Designing a minibinder for a ThuA domain-containing protein

The target is a ThuA domain-containing protein from Microbacterium ulmi.

Target sequence: MLILSGSGRYADPWHPFAATSAIVAGLLADRGLAVEVSEDVEERLADLDDVDLLIVNAGDPVRHDPAPSDAIPAARAGLVRFAGRGGGILGLHAASASLRHIPEWSELLGGAWITGRSMHPEIGETVIAVTDVPHPVTAGLTEIATFDERYSHLDRRADVDVLAVHTHDGIEQPVVWAKGHESRARTVYSALGHDERAYVSPAVQRLVVQAAAWALRDPS

Starting binder sequence: MTKEEKKEKVKKDFKKYIKTGKKENVKAYNAVLKNIENLPDPYIEFLFAVVAFMKKQDEETERKLFKAFLKFKKKYPNIDVRHLVPEKV

Here is the predicted structure of the unmutated complex.
Amino acid sequence: MLILSGSGRYADPWHPFAATSAIVAGLLADRGLAVEVSEDVEERLADLDDVDLLIVNAGDPVRHDPAPSDAIPAARAGLVRFAGRGGGILGLHAASASLRHIPEWSELLGGAWITGRSMHPEIGETVIAVTDVPHPVTAGLTEIATFDERYSHLDRRADVDVLAVHTHDGIEQPVVWAKGHESRARTVYSALGHDERAYVSPAVQRLVVQAAAWALRDPS
Amino acid sequence: MTKEEKKEKVKKDFKKYIKTGKKENVKAYNAVLKNIENLPDPYIEFLFAVVAFMKKQDEETERKLFKAFLKFKKKYPNIDVRHLVPEKV
């Protein structure tokens, strides 16, 4: 497993990507799952041949520079090749706004943060409702109580299973989803994980471990 | 603008935002105000970009903030600035 941790053009003033990446790596290591953490986001994407699960915990590079870096063509090719061989994907929180210079990313993730449309209320105590869709990612969860941002008005593709939601302004807001089945590449997105406080929640810890385990299943 | 003029602007704007700010932001602003005379130039440049963003949240101020943030993190990778920049409204 590989965690891409936001740094450089993938960092921002609000998200402690190094700290939250370390927490996720620790949760997975406690389950006996070998995890590499890399801050070389675009460079590492160019070579995913030894990776079975790609975890993205990184921010929006367009906020730094609308122009792609010189590394993007190789990073794009590496990601497309990874997805084409059935590689698993887990996107966390800001991942829906990340990798914007790679046009395939939003389809692979199953959705996106849409600049000028997507928003969140002030960070705080929240309870996210697990849907009635039975899924290994949410097994044993009926709600997810945590301290986090409630991402709202995300783009969500029709080909995902919505696993958890909240309500904002009377509108149901998908914030955890999965796509893929036993014979296809698996992706999970969770909008949870703004900072360390989100990961104090046992429900968030369970969600992340179950999402990684489900997405990691034998891609061959 | 000179370093001293930027410091005075930061002081003025942080004192304004302390009156209406979140607990974590207010704590960070007070810590900055207490030490501002001893902060190095890259720190003052970052704080000036922060107050400009607080006044007017648009593409220009955000891009300047992110550019200043990246320069700041290269020099001071272990300084946590999460509570200096308010949530985007």
């Amino acid at each position: 497993m590989l965690i891409l941790s936001g740094s450089g053009r993938y960092a921002d003033p609000w998200h402690p990507f190094a700290a939250t990446s370390a927490i996720v790596a620790g949760l997975l290591a406690d389950r006996g799952l070998a995890v590499e953490v890399s801050e070389d986001v675009e460079e590492r994407l160019a070579d995913l041949d030894d990776v079975d699960l790609l975890i993205v915990n990184a921010g929006d590079p367009v906020r730094h520079d609308p122009a792609p870096s010189d590394a993007i063509p190789a990073a794009r090719a590496g990601l497309v090749r990874f997805a084409g061989r059935g590689g698993g994907i887990l996107g966390l929180h800001a991942a829906s706004a990340s990798l914007r210079h790679i046009p395939e990313w939003s389809e692979l993730l199953g959705g996106a943060w849409i600049t000028g449309r997507s928003m969140h209320p002030e960070i705080g105590e929240t309870v996210i409702a697990v849907t009635d869709v039975p899924h290994p990612v949410t097994a044993g969860l009926t709600e997810i109580a945590t301290f986090d941002e409630r991402y709202s008005h995300l783009d969500r593709r029709a080909d995902v299973d919505v696993l958890a939601v909240h309500t904002h302004d009377g509108i149901e807001q998908p914030v955890v989803w999965a796509k893929g089945h036993e014979s296809r590449a698996r992706t999970v997105y969770s909008a949870l994980g703004h900072d360390e406080r989100a990961y104090v929640s046992p429900a968030v810890q369970r969600l992340v471990v179950q999402a990684a385990a489900w997405a990691l299943r034998d891609p061959s | 603008m000179t370093k001293e003029e930027k410091k005075e602007k930061v002081k003025k704007d942080f004192k304004k935002y302390i009156k209406t700010g979140k607990k974590e932001n207010v704590k960070a602003y007070n810590a900055v105000l207490k030490n501002i005379e001893n902060l190095p130039d890259p720190y003052i440049e970052f704080l000036f970009a922060v107050v400009a963003f607080m006044k007017k949240q648009d593409e220009e101020t955000e891009r300047k903030l992110f550019k200043a943030f990246l320069k700041f993190k290269k020099k001071y990778p272990n300084i946590d600035v999460r509570h200096l920049v308010p949530e985007k409204v």

All structures and outcomes here are computational predictions about the binding interface, and none has been measured.

1. The binder's loop residue P86 makes a backbone hydrogen bond to the target's W14. Does P86E improve predicted binding? Yes, and the variant becomes the template, the best design so far, on which further changes are made. E86 itself only grazes W14, but the binder's E87 gains a salt bridge to the target's R63, and its V89 reaches the target's W113 and M119. Removing the rigid proline probably lets the binder's tail settle into a better position.

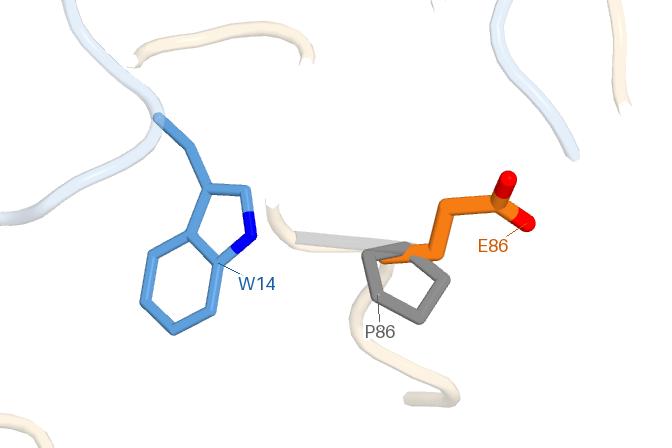
P86E beside the target's W14, with the old side chain in gray, the new one in orange and target residues in blue. Here and below, any dashes link polar atoms that lie close in one sampled model; the description keeps to bonds found in a majority of the models.

2. In the binder's tail, E87 lies against the target's W14 and pairs with its R63. What is the net effect of E87D on predicted binding? A loss, so the template stays. D87 touches the target's W14 and H120 and hydrogen bonds to H194, but it gives up R63 and sits near the negatively charged E149. The binder's K22 also loses its salt bridge to the target's E122. In this template, the shorter acid seems to draw the tail into less favorable surroundings.

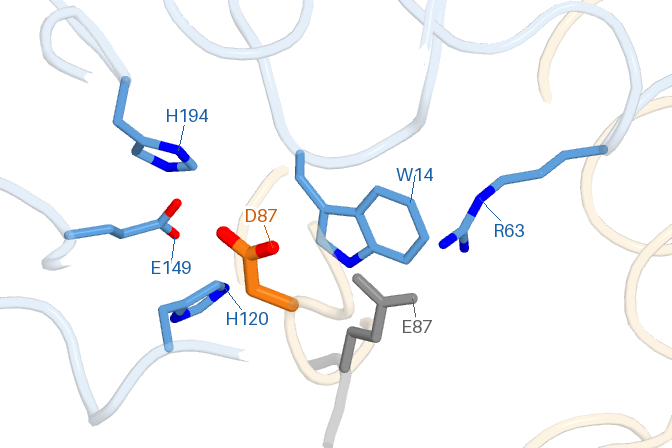
E87D with the target's W14, R63, H120, E149 and H194.

3. F66, in the binder's fourth helix, covers the target's D12, P13, W14, R63 and H64. Does F66M make a better or a worse binder? Neither: predicted binding stays comparable, and the change is not kept. M66 reaches the same residues, while the binder's E62 and L70 add contact with the target's R63 and H64, respectively. A flexible, nonpolar methionine can apparently fill this space about as well as an aromatic ring.

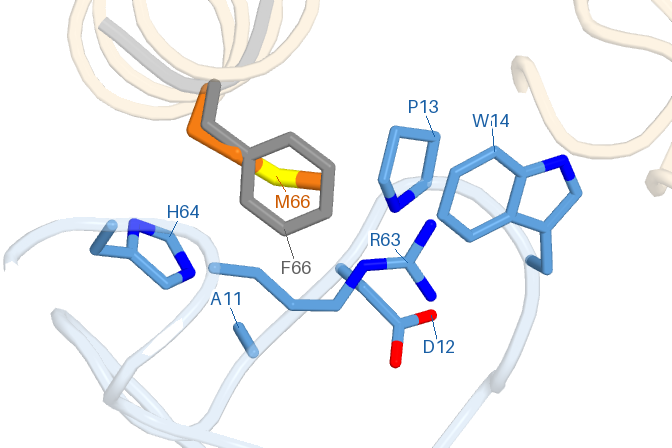
F66M with the target's A11, D12, P13, W14, R63 and H64.

4. The binder's E62, in the fourth helix, forms a salt bridge with the target's R63, and its terminal V89 rests on the target's W113, M119 and H120. Where does E62D/V89I stand relative to the template? Far behind in predicted binding, so it is dropped. D62 keeps the bridge and touches the target's T115, but comes near its like-charged D60, while I89 moves over to W14. The whole binder shifts, and its K22 and F53 leave the target's E122 and W14. That displacement may explain the loss, though it cannot be assigned to either change alone.

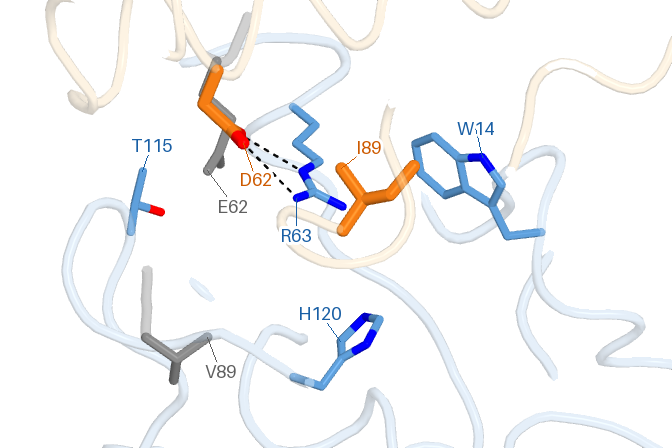
E62D/V89I with the target's W14, R63, T115 and H120, the old binder laid onto the new pose.

5. The binder's loop residue V85 nestles against the target's P13 and W14 and makes a backbone hydrogen bond to W14. Does V85L improve predicted binding? No, it makes it worse, and valine stays. L85 still touches both residues but loses the hydrogen bond. Farther along the tail, E87 parts from the target's R63 and V89 from its W113. The longer side chain probably pushes the loop out of place.

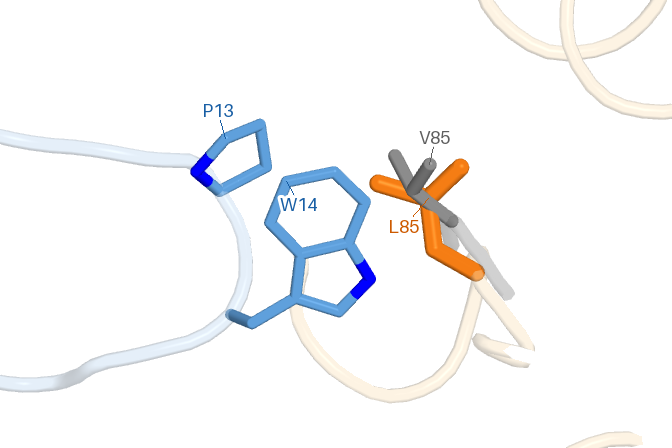
V85L with the target's P13 and W14.

6. The binder's E87 again starts out touching the target's W14 and paired with its R63. What is the net effect of E87F? A predicted loss in binding, which leaves the template unchanged. F87 lies against both residues but cannot form a salt bridge. The binder's V85 also loses its contact with the target's P13 and its hydrogen bond to W14, and the binder's F53 comes away from W14. The bulky ring seems to disturb its neighbors as well as removing a useful charge.

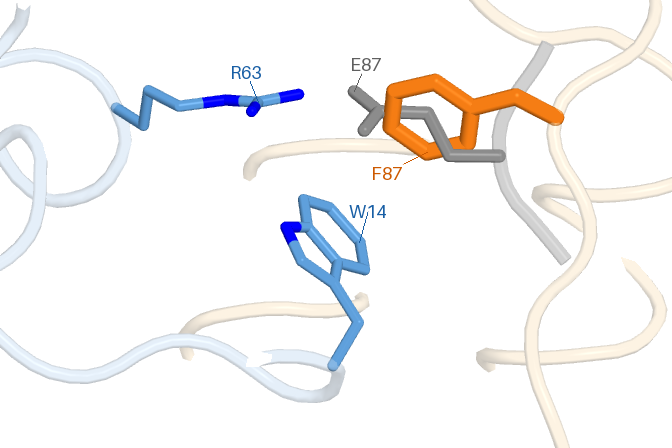
E87F with the target's W14 and R63.

7. F69, in the binder's fourth helix, lies across the target's A11, D12 and P13. Does F69L make a better or a worse binder? A much worse one by prediction, and it is discarded. L69 keeps D12 and P13 but no longer reaches A11. The binder's F53 loses the target's W14, and its E87 trades the R63 bridge for a place near the target's E149. The broad, flat ring probably seats the helix on this target loop in a way that leucine cannot.

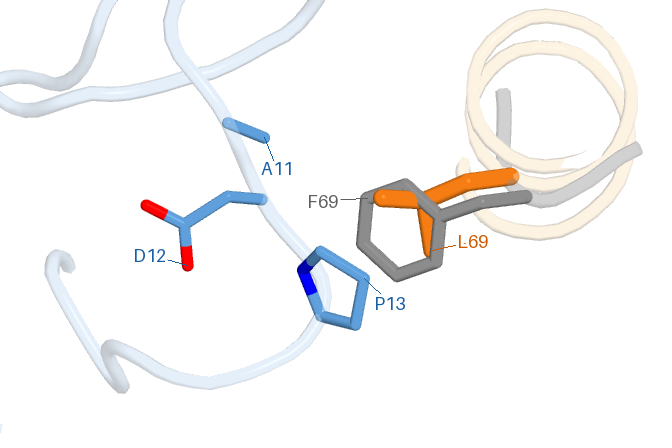
F69L with the target's A11, D12 and P13.

8. The binder's loop residue K22 touches the target's E122 and forms a salt bridge with it, while its E62 pairs with the target's R63. Where does K22R/E62K stand against the template? Behind it in predicted binding, so neither change is kept. R22 preserves the interaction with E122, whereas K62 puts a positive charge beside R63. Turning attraction into repulsion is the likelier cause, although neither change is tested alone.

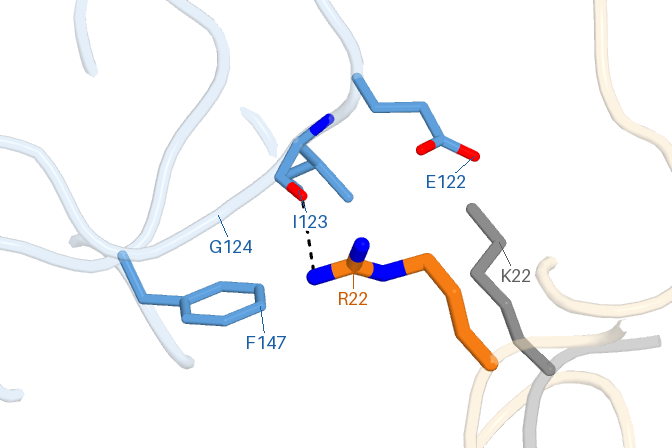
K22R with the target's E122, I123, G124 and F147.

9. The binder's E86 makes only glancing contact with the target's W14. Does E86R improve predicted binding? No, it is roughly neutral, and glutamate stays. R86 gains a salt bridge to the target's E122, while the binder's V89 loses contact with the target's W113. Since opposite charges fare alike here, the gain in trial 1 probably owes more to removing proline than to adding an acid.

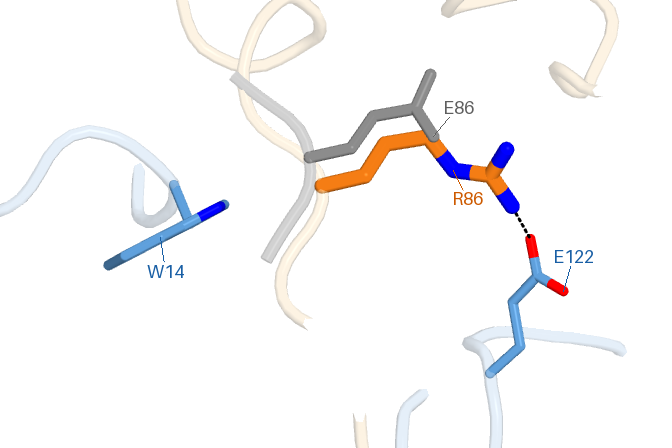
E86R with the target's W14 and E122.

10. L70, in the binder's fourth helix, touches the target's G8, and the binder's V89 meets the target's W113, M119 and H120. What is the net effect of L70A/V89L? Essentially none on predicted binding, and the template stands. A70 still meets G8, and L89 lies against the target's W113 and Y151. The binder's K67 gains contact with the target's H64 and a salt bridge to D65, while its E87 and F53 lose the target's R63 and W14. These gains and losses may simply cancel.

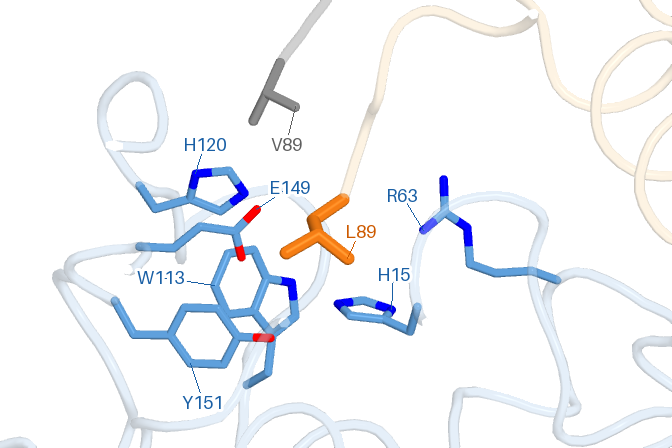
V89L with the target's H15, R63, W113, H120, E149 and Y151, the old binder laid onto the new pose.

11. In the template, E62 still pairs with the target's R63, and L70 touches the target's G8. Does E62N/L70K make a better or a worse binder? Neither, as predicted binding is comparable, and the pair is set aside. N62 lies against R63 and hydrogen bonds to both its side chain and its backbone. K70 just brushes the target's H64. Hydrogen bonds can apparently stand in for the salt bridge at position 62, and position 70 again looks tolerant.

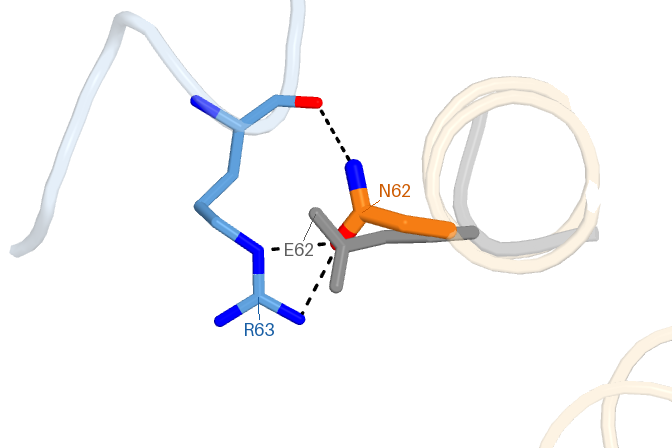
E62N with the target's R63.

12. The binder's E87 offers the target's W14 a surface to rest on and its R63 an opposite charge. Where does E87Q stand relative to the template? Behind it in predicted binding, so glutamate remains. Q87 keeps the W14 contact but has no salt bridge, and the binder's V89 slips off the target's M119. Glutamine is nearly the same size as glutamate, which suggests that the negative charge matters here.

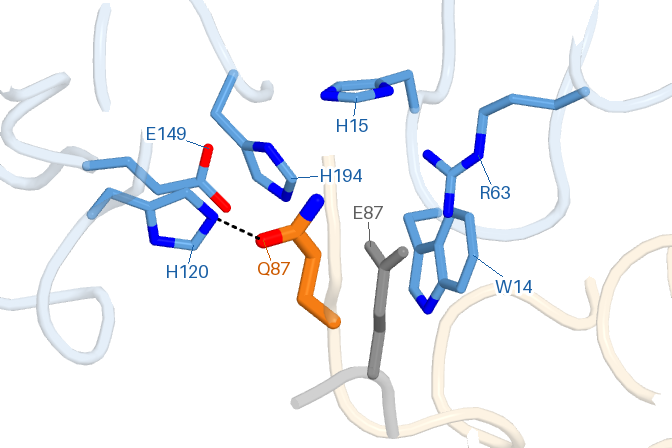
E87Q with the target's W14, H15, R63, H120, E149 and H194.

13. The binder's F66 covers the target's D12, P13, W14, R63 and H64, while F72, in the same helix, has no lasting contact with the target. Does F66M/F72L improve predicted binding? Yes, and this becomes the template. M66 keeps the same partners, and L72 stays clear of the target. The added contacts of E62 and L70 seen in trial 3 return, and the binder's L65 now meets the target's W14. Because F66M alone is neutral, F72L appears to make the difference, at least alongside M66, perhaps by adjusting how the helix sits within the binder.

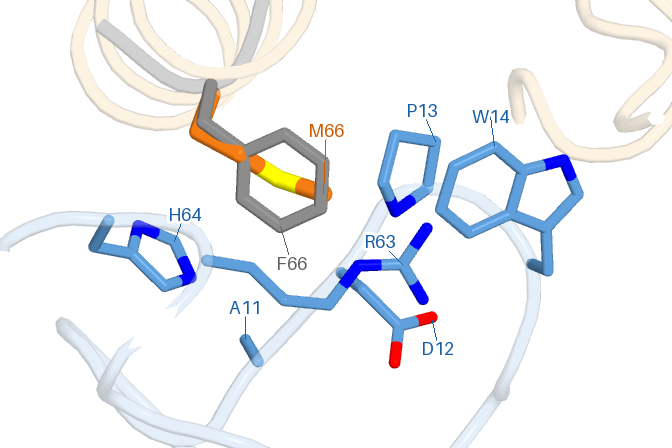
F66M with the target's A11, D12, P13, W14, R63 and H64.

14. V50, in the binder's third helix, makes no consistent contact with the target, while E87 still touches the target's W14 and pairs with its R63. What is the net effect of V50A/E87D? A predicted gain in binding, and both changes enter the template. A50 remains out of contact, and this time D87 keeps both W14 and the R63 bridge. The binder's R82 adds a salt bridge to the target's D195, though its V89 leaves M119. The contrast with trial 2 suggests that aspartate depends on its surroundings, but V50A, the inherited F66M/F72L or both could be responsible.

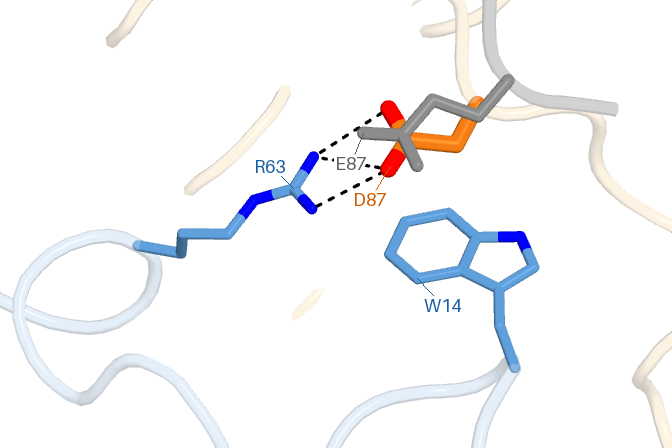
E87D with the target's W14 and R63.

15. The binder's loop residue V81 sits against the target's P13. Does V81I make a better or a worse binder? A worse one, the prediction says, so valine is retained. I81 still touches P13, but the neighboring R82 loses the target's W14 and its bridge to D195, and the binder's M66 loses the target's D12. The extra methyl group probably crowds a snug site and displaces the loop.

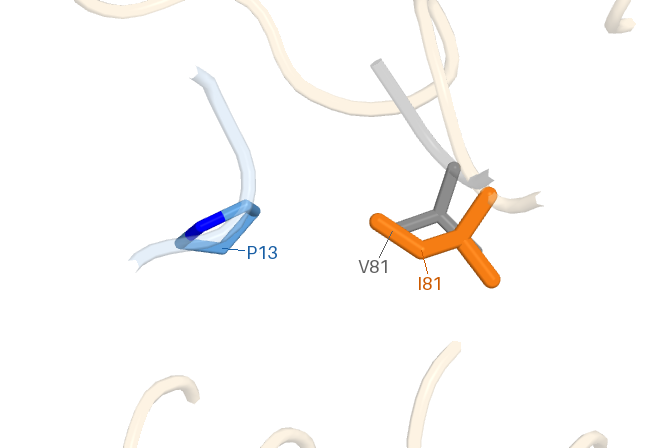
V81I with the target's P13.

The best design overall comes from trial 14 and carries V50A/F66M/F72L/P86E/E87D. Its predicted binding is far better than that of the starting design, and its interface is modelled with confidence.

Final binder sequence: MTKEEKKEKVKKDFKKYIKTGKKENVKAYNAVLKNIENLPDPYIEFLFAAVAFMKKQDEETERKLMKAFLKLKKKYPNIDVRHLVEDKV

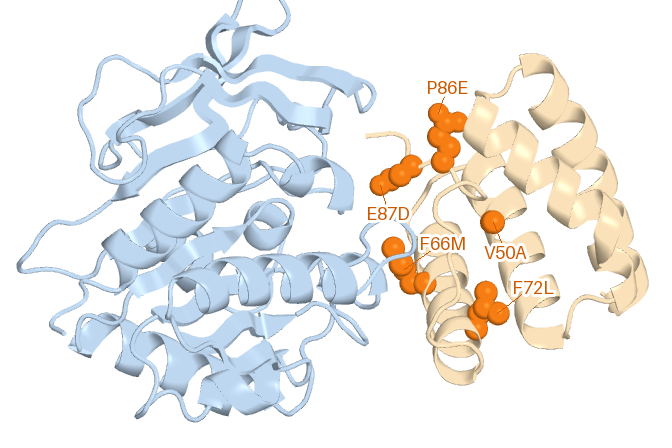
The final complex, with the target in pale blue, the binder in pale orange and the side chains that differ from the start as orange spheres.

The predictions favor a close, largely nonpolar fit around the target's loop from A11 to W14. On the binder, that means phenylalanine at 69, phenylalanine or methionine at 66, and compact valines at 81 and 85, with F53 and L65 also meeting the target's W14. Around this patch, they favor an acid at binder position 87 and glutamate or a hydrogen-bonding asparagine at 62, both facing the target's R63. The best design also sets K22 against the target's E122, R82 against its D195 and E196, and V89 against its W113 and H120.

Binder position 70 appears permissive, and 86 accepts either charge once proline is gone. The smaller residues at 50 and 72 are favored in the combinations tried, even without steady target contact. The predictions argue against leucine at 69, larger side chains at 81 or 85, an uncharged residue at 87, the E62D/V89I pair and, probably, a positive charge at 62.